The target is a cupin from the bacterial family Zoogloeaceae, a protein built on a small β-barrel. The site lies mostly on its loops and partly on neighbouring strands, where exposed prolines and aromatic rings sit among charged side chains. The binder is a nanobody of 115 residues. Every structure and binding effect described here is computed, and none is measured.

Target sequence: MQGNLYAVEPAIRVEEAFSTLFANPVCRVERIVSFGHASPPGFWYEQDEDEWVVLLVGSAALAFADGRVLDLCAGDWTSLPARCRHRVESVSDDALWLAVHCRADEA

Starting nanobody: QVQLVESGGGLVQAGGSLRLSCAASGFTFSKTNMYWYRQAPGKEREWVAAILARRGTTEYADSVKGRFTISRDNAKNTVYLQMNSLKPEDTAVYYCYVLLDSEYWGQGTQVTVSA

In silico complex, binder last:
Amino acid sequence: MQGNLYAVEPAIRVEEAFSTLFANPVCRVERIVSFGHASPPGFWYEQDEDEWVVLLVGSAALAFADGRVLDLCAGDWTSLPARCRHRVESVSDDALWLAVHCRADEA
Amino acid sequence: QVQLVESGGGLVQAGGSLRLSCAASGFTFSKTNMYWYRQAPGKEREWVAAILARRGTTEYADSVKGRFTISRDNAKNTVYLQMNSLKPEDTAVYYCYVLLDSEYWGQGTQVTVSA
């Protein structure tokens, strides 16, 4: 199986669009197309999986519980360890991400 | 037209349980993240729980983790909040929320927890 991350089909732009590119019992690779949908007020992700994510197109800002804000442009990546509380503070309407989620080590 | 209608609120003793429902219409429910917020008297509205459309992942505010469970029924276009081990500080108006092209809020359902 092969594909192109930049080959985005037209879609209803009400929700982020997720495509699973690879999955097994321990990890998942997804492409995410954001349509400007930042995190709702007060909502924080605190997921059980480790995540590595790269922004391929557009711009975004991630906020963390300690008050840090990470600004991302195309080509920037970050890792989000399991249970790391974060949220999408802002995201452009053309944002395209590649995310890898892996089962976290036992605490 | 987006509509969110909450129900299931009421008066309950501390330690008791309630199940809230939010009937949704006017959008593709199965592909939409759903959220619960609450507003206590004299306080700002605060996020309580989320259920994401993708994979059904759930997230909770620290104050409710382990006591509240969010769930959804895509066949009924309904999101639920099961509230167990209720405390007086859970007293609030509970709102169903969705973020689409704009923010949409239900009218809210009152939950009152007596000591």

Residues are numbered sequentially along each chain, without an antibody numbering scheme. In the starting model, the target's loop from Pro40 to Phe43 rests against the binder's Tyr35, Tyr37, Trp47, Ala50, Tyr97 and Leu99. Around this patch, CDR1 hydrogen-bonds to target Glu15, while CDR2 reaches target Phe18, Arg28 and Glu30 on one side and Glu46 on another. Each round makes one change to the best design so far, called the incumbent.

The first round makes Leu52Lys in CDR2, where the leucine only grazes the target's Phe43 and Tyr45. The computed verdict is a probable large loss in affinity, and the starting design remains the incumbent. The variant cannot be placed on the target with confidence, so its contacts are unknown. Even a residue that touches little may be screened from water, and a lysine would plausibly pay to bring its charge against these two rings.

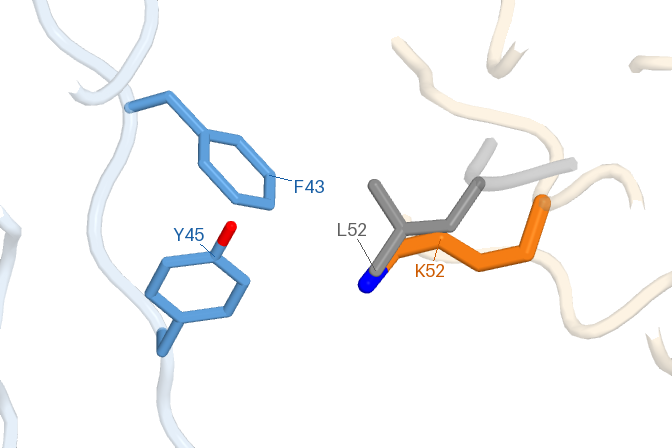
Leu52Lys beside target Phe43 and Tyr45, with the old side chain in gray, the new one in orange and the target's residues in blue. The close-ups each come from a single predicted structure, whose polar contacts are dashed; the text counts only contacts that most of the models share.

Round two makes Tyr35Trp in CDR1. The tyrosine lies against the target's Pro40 and Phe43. After this change, predicted affinity is lower, and tyrosine stays. No dependable structure of the complex emerges. Tryptophan preserves an aromatic face, but its wider double ring may fit the space poorly, and it lacks the hydroxyl at the tip.

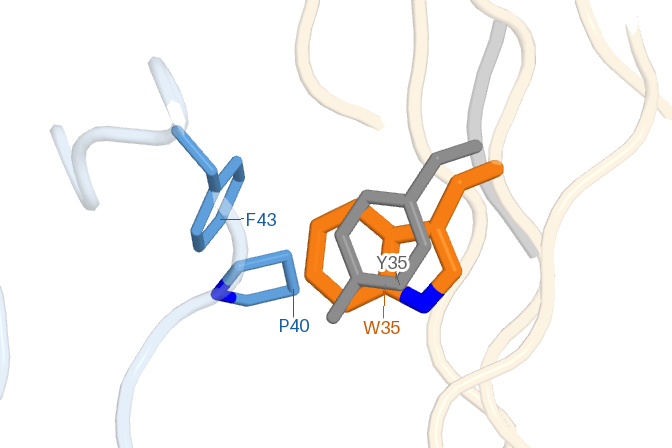
Tyr35Trp with the target's Pro40 and Phe43.

Round three makes Arg55Thr in CDR2, where the arginine leans on the target's Arg28, one positive charge close to another. Set against the incumbent, the variant is modelled as a stronger binder, and it takes over. Threonine has only a glancing contact with target Arg28. Elsewhere, the binder's Asn33 and Tyr35 gain hydrogen bonds to target Glu15, and its Leu99 settles against the same residue, while binder Glu59 parts from target Tyr45 and binder Leu100 from target Val14. Relief of charge repulsion is the likeliest cause, perhaps helped by the new bonds.

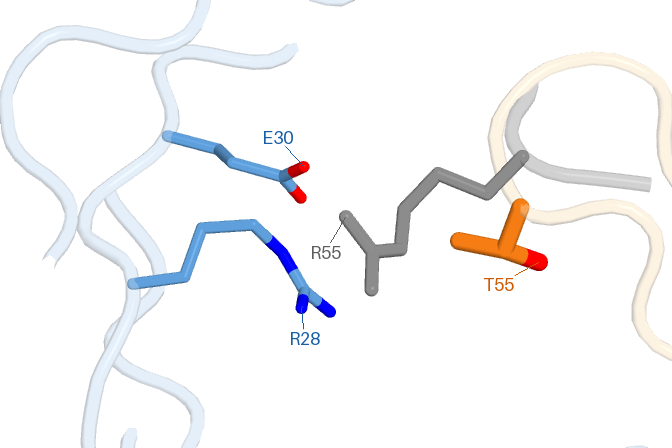
Arg55Thr with the target's Arg28 and Glu30.

Round four adds Arg54Ile next door. This binder arginine also lies near target Arg28, but it rests on the target's Phe18 and forms a salt bridge with its Glu30. We would expect the variant to bind much more weakly than the incumbent, and the change is dropped. The model finds no reliable placement. Isoleucine removes a like charge, but it also replaces a flat, hydrogen-bonding group with branched hydrocarbon, which probably suits a spot between a ring and a carboxylate badly.

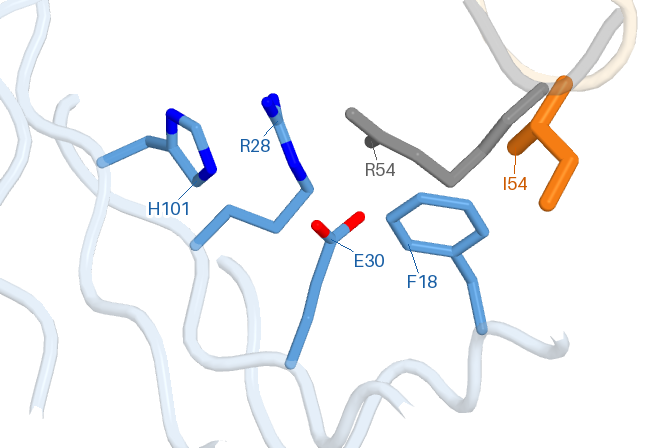
Arg54Ile, overlaid on the earlier design's pose, with target Phe18, Arg28, Glu30 and His101.

Round five makes Asn33Arg in CDR1, replacing an amide that hydrogen-bonds to target Glu15. Computed against the incumbent, the outcome is strongly negative for binding, so asparagine remains. How the variant would sit is uncertain. Arginine can pair with glutamate, but where a short asparagine already spans the gap, so long a side chain may have no room.

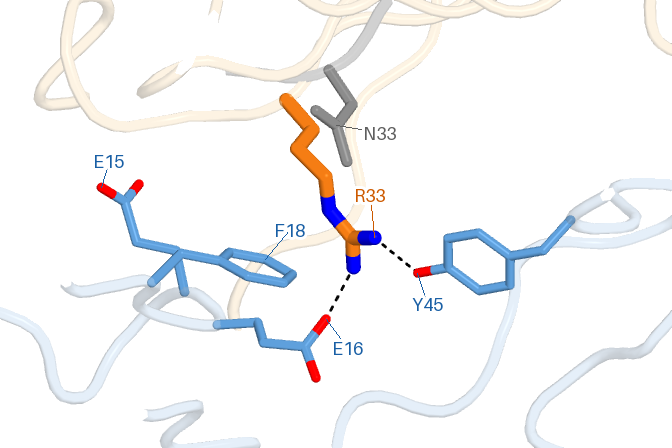
Asn33Arg among the target's Glu15, Glu16, Phe18 and Tyr45.

Round six turns to CDR3 with Leu99Gln. The leucine nestles against the target's Glu15 and His37. The prediction reads as a large loss in affinity, and the incumbent stands. With no trustworthy complex to inspect, one can only infer that this position values a nonpolar surface, and that an amide would shed water here without finding adequate partners.

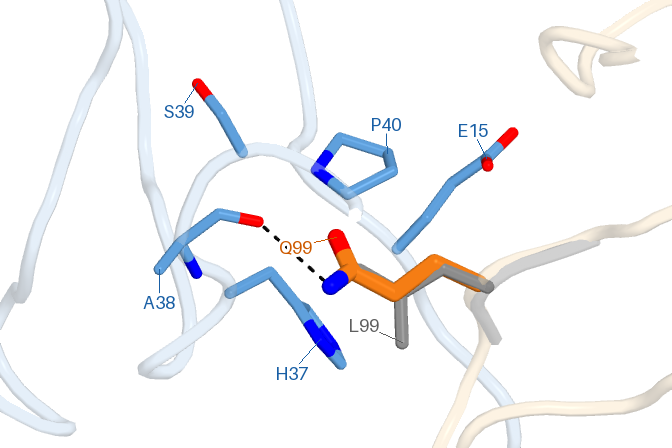
Leu99Gln with target Glu15 and the stretch from His37 to Pro40.

Round seven tries Leu99Phe, at the same contact with target Glu15 and His37. After this change, computed affinity is far lower, and leucine is again retained. The binding arrangement is unresolved. Taken with the glutamine result, this suggests that hydrophobicity alone is insufficient and that leucine's size and shape matter too.

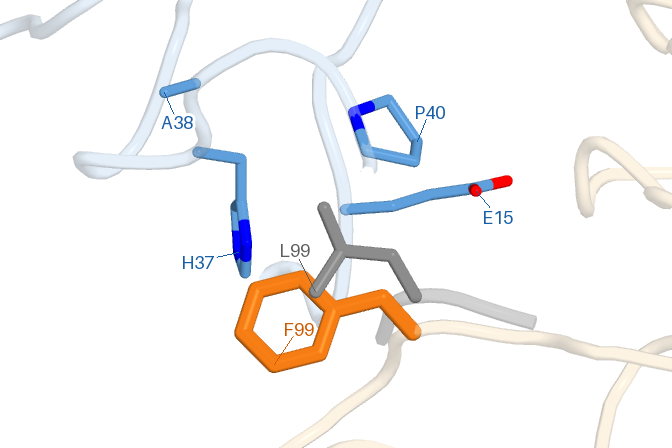
Leu99Phe with the target's Glu15, His37, Ala38 and Pro40.

Round eight makes Tyr35Ile. In the incumbent, this tyrosine both covers the target's Pro40 and Phe43 and hydrogen-bonds to its Glu15. The variant is predicted to be a far weaker binder and is set aside. It has no well-defined position on the target. Isoleucine offers neither a flat ring to lay against proline and phenylalanine nor a hydroxyl for the carboxylate, so it probably gives up both roles.

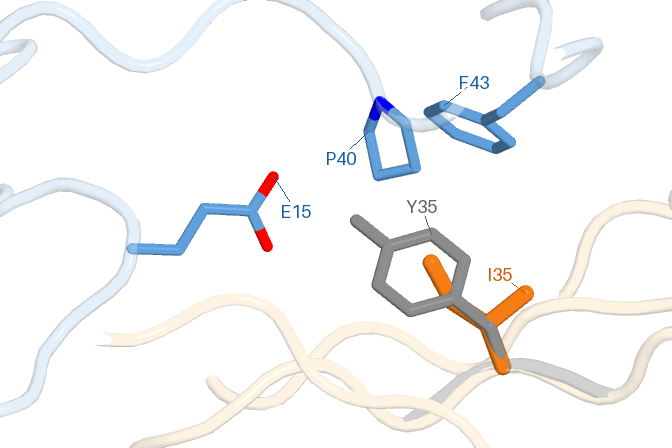
Tyr35Ile, superimposed on the earlier design's pose, with target Glu15, Pro40 and Phe43.

Round nine makes Ala50Ser in CDR2, where the alanine's methyl group touches target Phe43. Binding is expected to be much weaker than the incumbent's, and alanine stays. The model gives no firm picture of the new contacts. Serine adds just one oxygen atom, but a hydroxyl enclosed against a phenyl ring without a good hydrogen-bond partner could be costly.

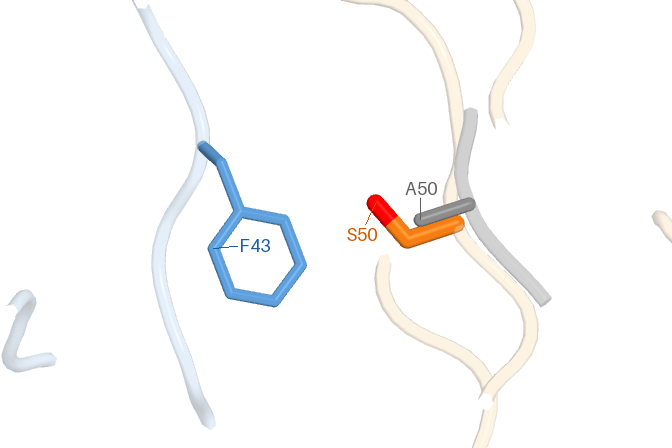
Ala50Ser beside the target's Phe43.

Round ten makes Arg54His, replacing the arginine that rests on target Phe18, pairs with target Glu30 and approaches target Arg28. The computed comparison comes out positive for binding, and the new incumbent carries Arg54His/Arg55Thr. Histidine keeps the contact with target Phe18, while both the salt bridge and the like-charge encounter disappear. Binder Glu59 also regains target Tyr45. The salt bridge thus appears dispensable. A plausible reading is that the mostly neutral imidazole supplies a flat, polar group, as arginine does, without repelling the target's arginine.

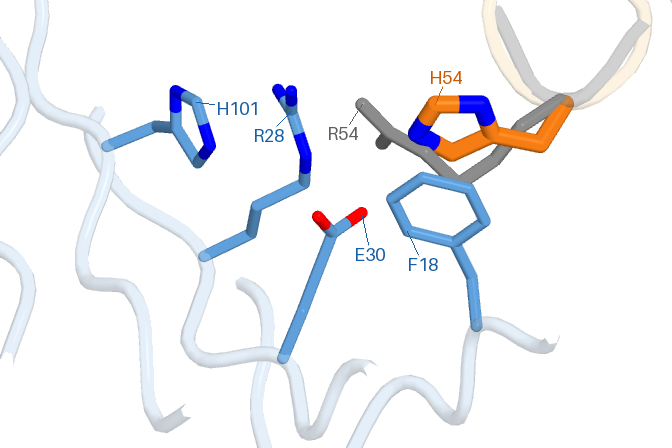
Arg54His with the target's Phe18, Arg28, Glu30 and His101.

Round eleven makes Tyr35Lys, at the tyrosine that still bonds to target Glu15 and lies on target Pro40 and Phe43. The calculation points to a large loss in affinity, and the change is discarded. No convincing complex is found. Lysine could in principle pair with the glutamate, but it has no ring. Since tryptophan and isoleucine also fall short, the position seems to need tyrosine's particular combination of ring size and hydroxyl.

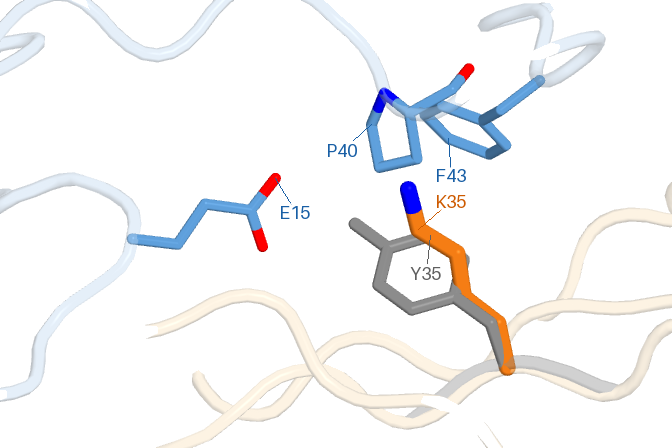
Tyr35Lys, placed on the earlier design's pose, with target Glu15, Pro40 and Phe43.

Round twelve makes His54Leu, exchanging the ring that lies against target Phe18. After the change, modelled affinity is far lower, so histidine is kept. The variant's contacts cannot be assigned with confidence. Leucine and isoleucine branch differently yet fare alike, which suggests that what both lack is a planar, polar group.

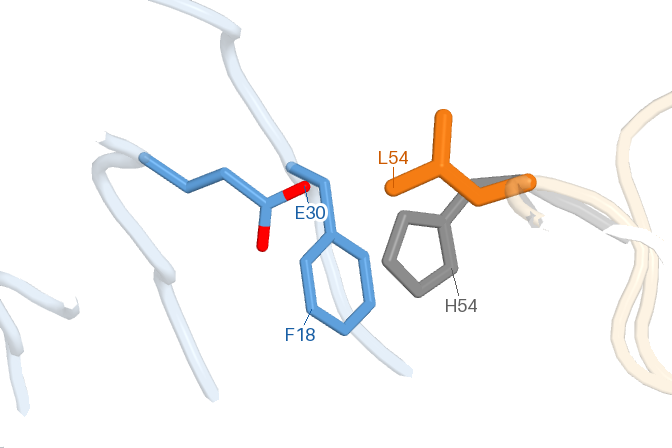
His54Leu, overlaid on the earlier design's pose, with target Phe18 and Glu30.

Round thirteen makes Leu52Phe. In the present incumbent, this CDR2 leucine sits against target Tyr45. Set against that design, the variant is a much weaker binder in the prediction and is not carried forward. The phenylalanine touches both Phe43 and Tyr45 of the target, but the surrounding interface shifts. Target Glu15 loses its hydrogen bonds from binder Asn33 and Tyr35, gaining one from binder Thr32 and a contact with binder Leu100. The binder's Tyr97 reaches target Pro41, and its Trp47 leaves target Gly42. The larger ring may push the nanobody out of its preferred seating, at a cost that the added packing does not repay.

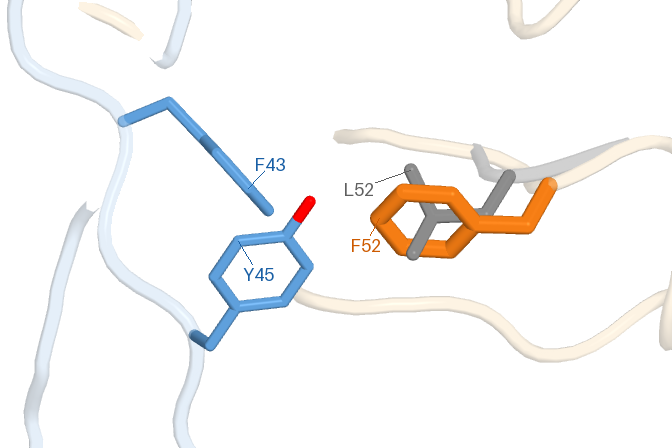
Leu52Phe with the target's Phe43 and Tyr45.

Round fourteen makes Gly26Pro in CDR1, where the glycine just brushes target Arg13. We would expect far weaker binding than the incumbent's, and glycine remains. Proline makes no consistent contact with the target. Binder Thr32 again takes over hydrogen bonding to target Glu15 from binder Asn33 and Tyr35, and binder Leu99 loses touch with that glutamate. The effect is probably indirect, since proline restricts the backbone and could reshape the loop leading to the bonding residues.

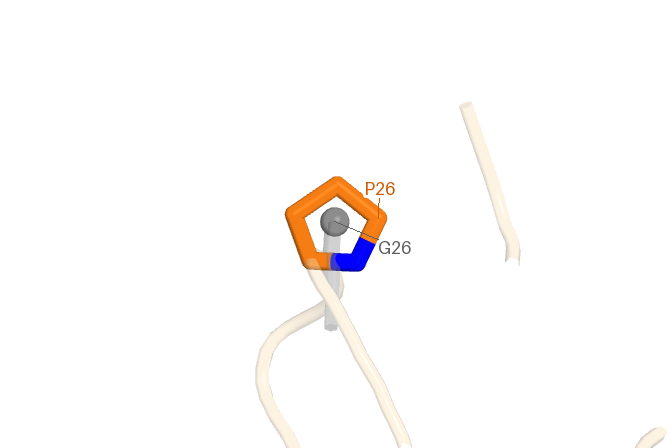
Gly26Pro, with no target residue near enough to be drawn.

Round fifteen makes Asp101Leu in CDR3. The aspartate has only marginal contact with the target's Arg13 and His37. Computed against the incumbent, the result is strongly negative for binding, and aspartate stays. The variant has no secure placement, and such light contacts do not explain so large an effect. Lost attraction to the target's arginine is one possibility.

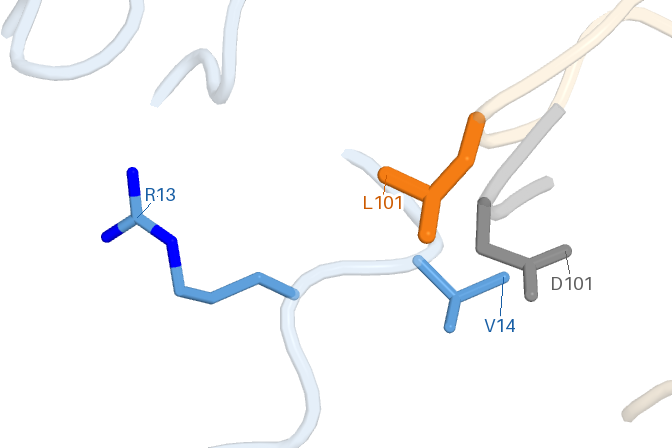
Asp101Leu with the target's Arg13 and Val14.

Round sixteen makes Glu59Gln in CDR2. The glutamate lies along the target's Phe43, Tyr45 and Glu46, and hydrogen-bonds to the backbone of that last residue. The computed verdict is a probable gain in affinity, and the variant becomes the incumbent. Glutamine keeps these contacts and adds a hydrogen bond to the backbone of target Trp44. Binder Tyr97 gains contact with target Pro41, while binder Trp47 leaves target Gly42 and binder Lys65 loses its salt bridge to target Glu46. The likely advantage is that an amide can donate a hydrogen bond as well as accept one, and it brings no negative charge near the target's glutamate.

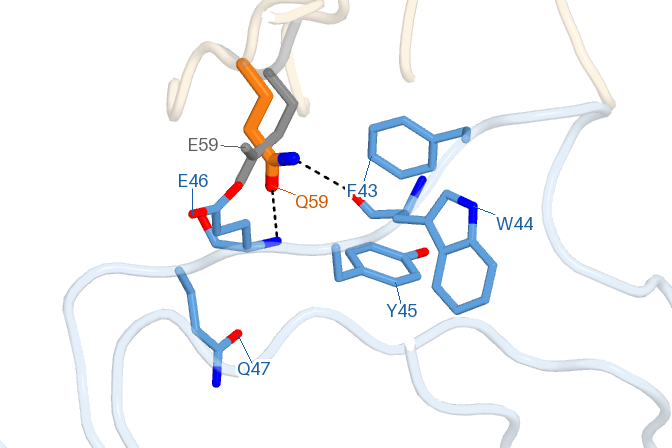
Glu59Gln along the target's Phe43, Trp44, Tyr45, Glu46 and Gln47.

The best design overall is Arg54His/Arg55Thr/Glu59Gln, which is predicted to bind far better than the starting nanobody.

Final sequence: QVQLVESGGGLVQAGGSLRLSCAASGFTFSKTNMYWYRQAPGKEREWVAAILAHTGTTQYADSVKGRFTISRDNAKNTVYLQMNSLKPEDTAVYYCYVLLDSEYWGQGTQVTVSA

Its interface is modelled with confidence. In this final model, binder His54 also hydrogen-bonds to target Glu30, and target Arg13 forms a salt bridge with binder Asp101 and a hydrogen bond with binder Tyr104.

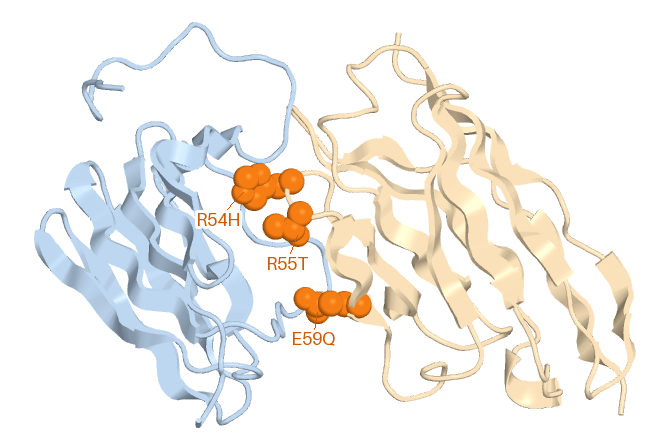
The whole final complex, with the target in pale blue, the binder in pale orange and the side chains that differ from the start as orange spheres.

The predictions favor a binder that fits closely around the target's Pro40, Pro41, Phe43 and Tyr45. On the nanobody, this means aromatic rings at Tyr35, Tyr37, Trp47 and Tyr97, a small nonpolar Ala50, and leucines at 52 and 99. They also favor holding target Glu15 through binder Asn33 and Tyr35, keeping glycine at binder position 26, and keeping binder Asp101 near target Arg13. Added bulk or polarity in the packed centre is best avoided, as is any change that unsettles the bonds to that glutamate.

The predicted gains lie in CDR2, where each replaces a charged side chain near a like charge on the target with a neutral, polar one. Binder position 54 favors a flat, polar histidine over an aliphatic residue between target Phe18 and Glu30, position 55 a small uncharged threonine beside target Arg28, and position 59 an amide that can bond to the target's backbone at Trp44 and Glu46.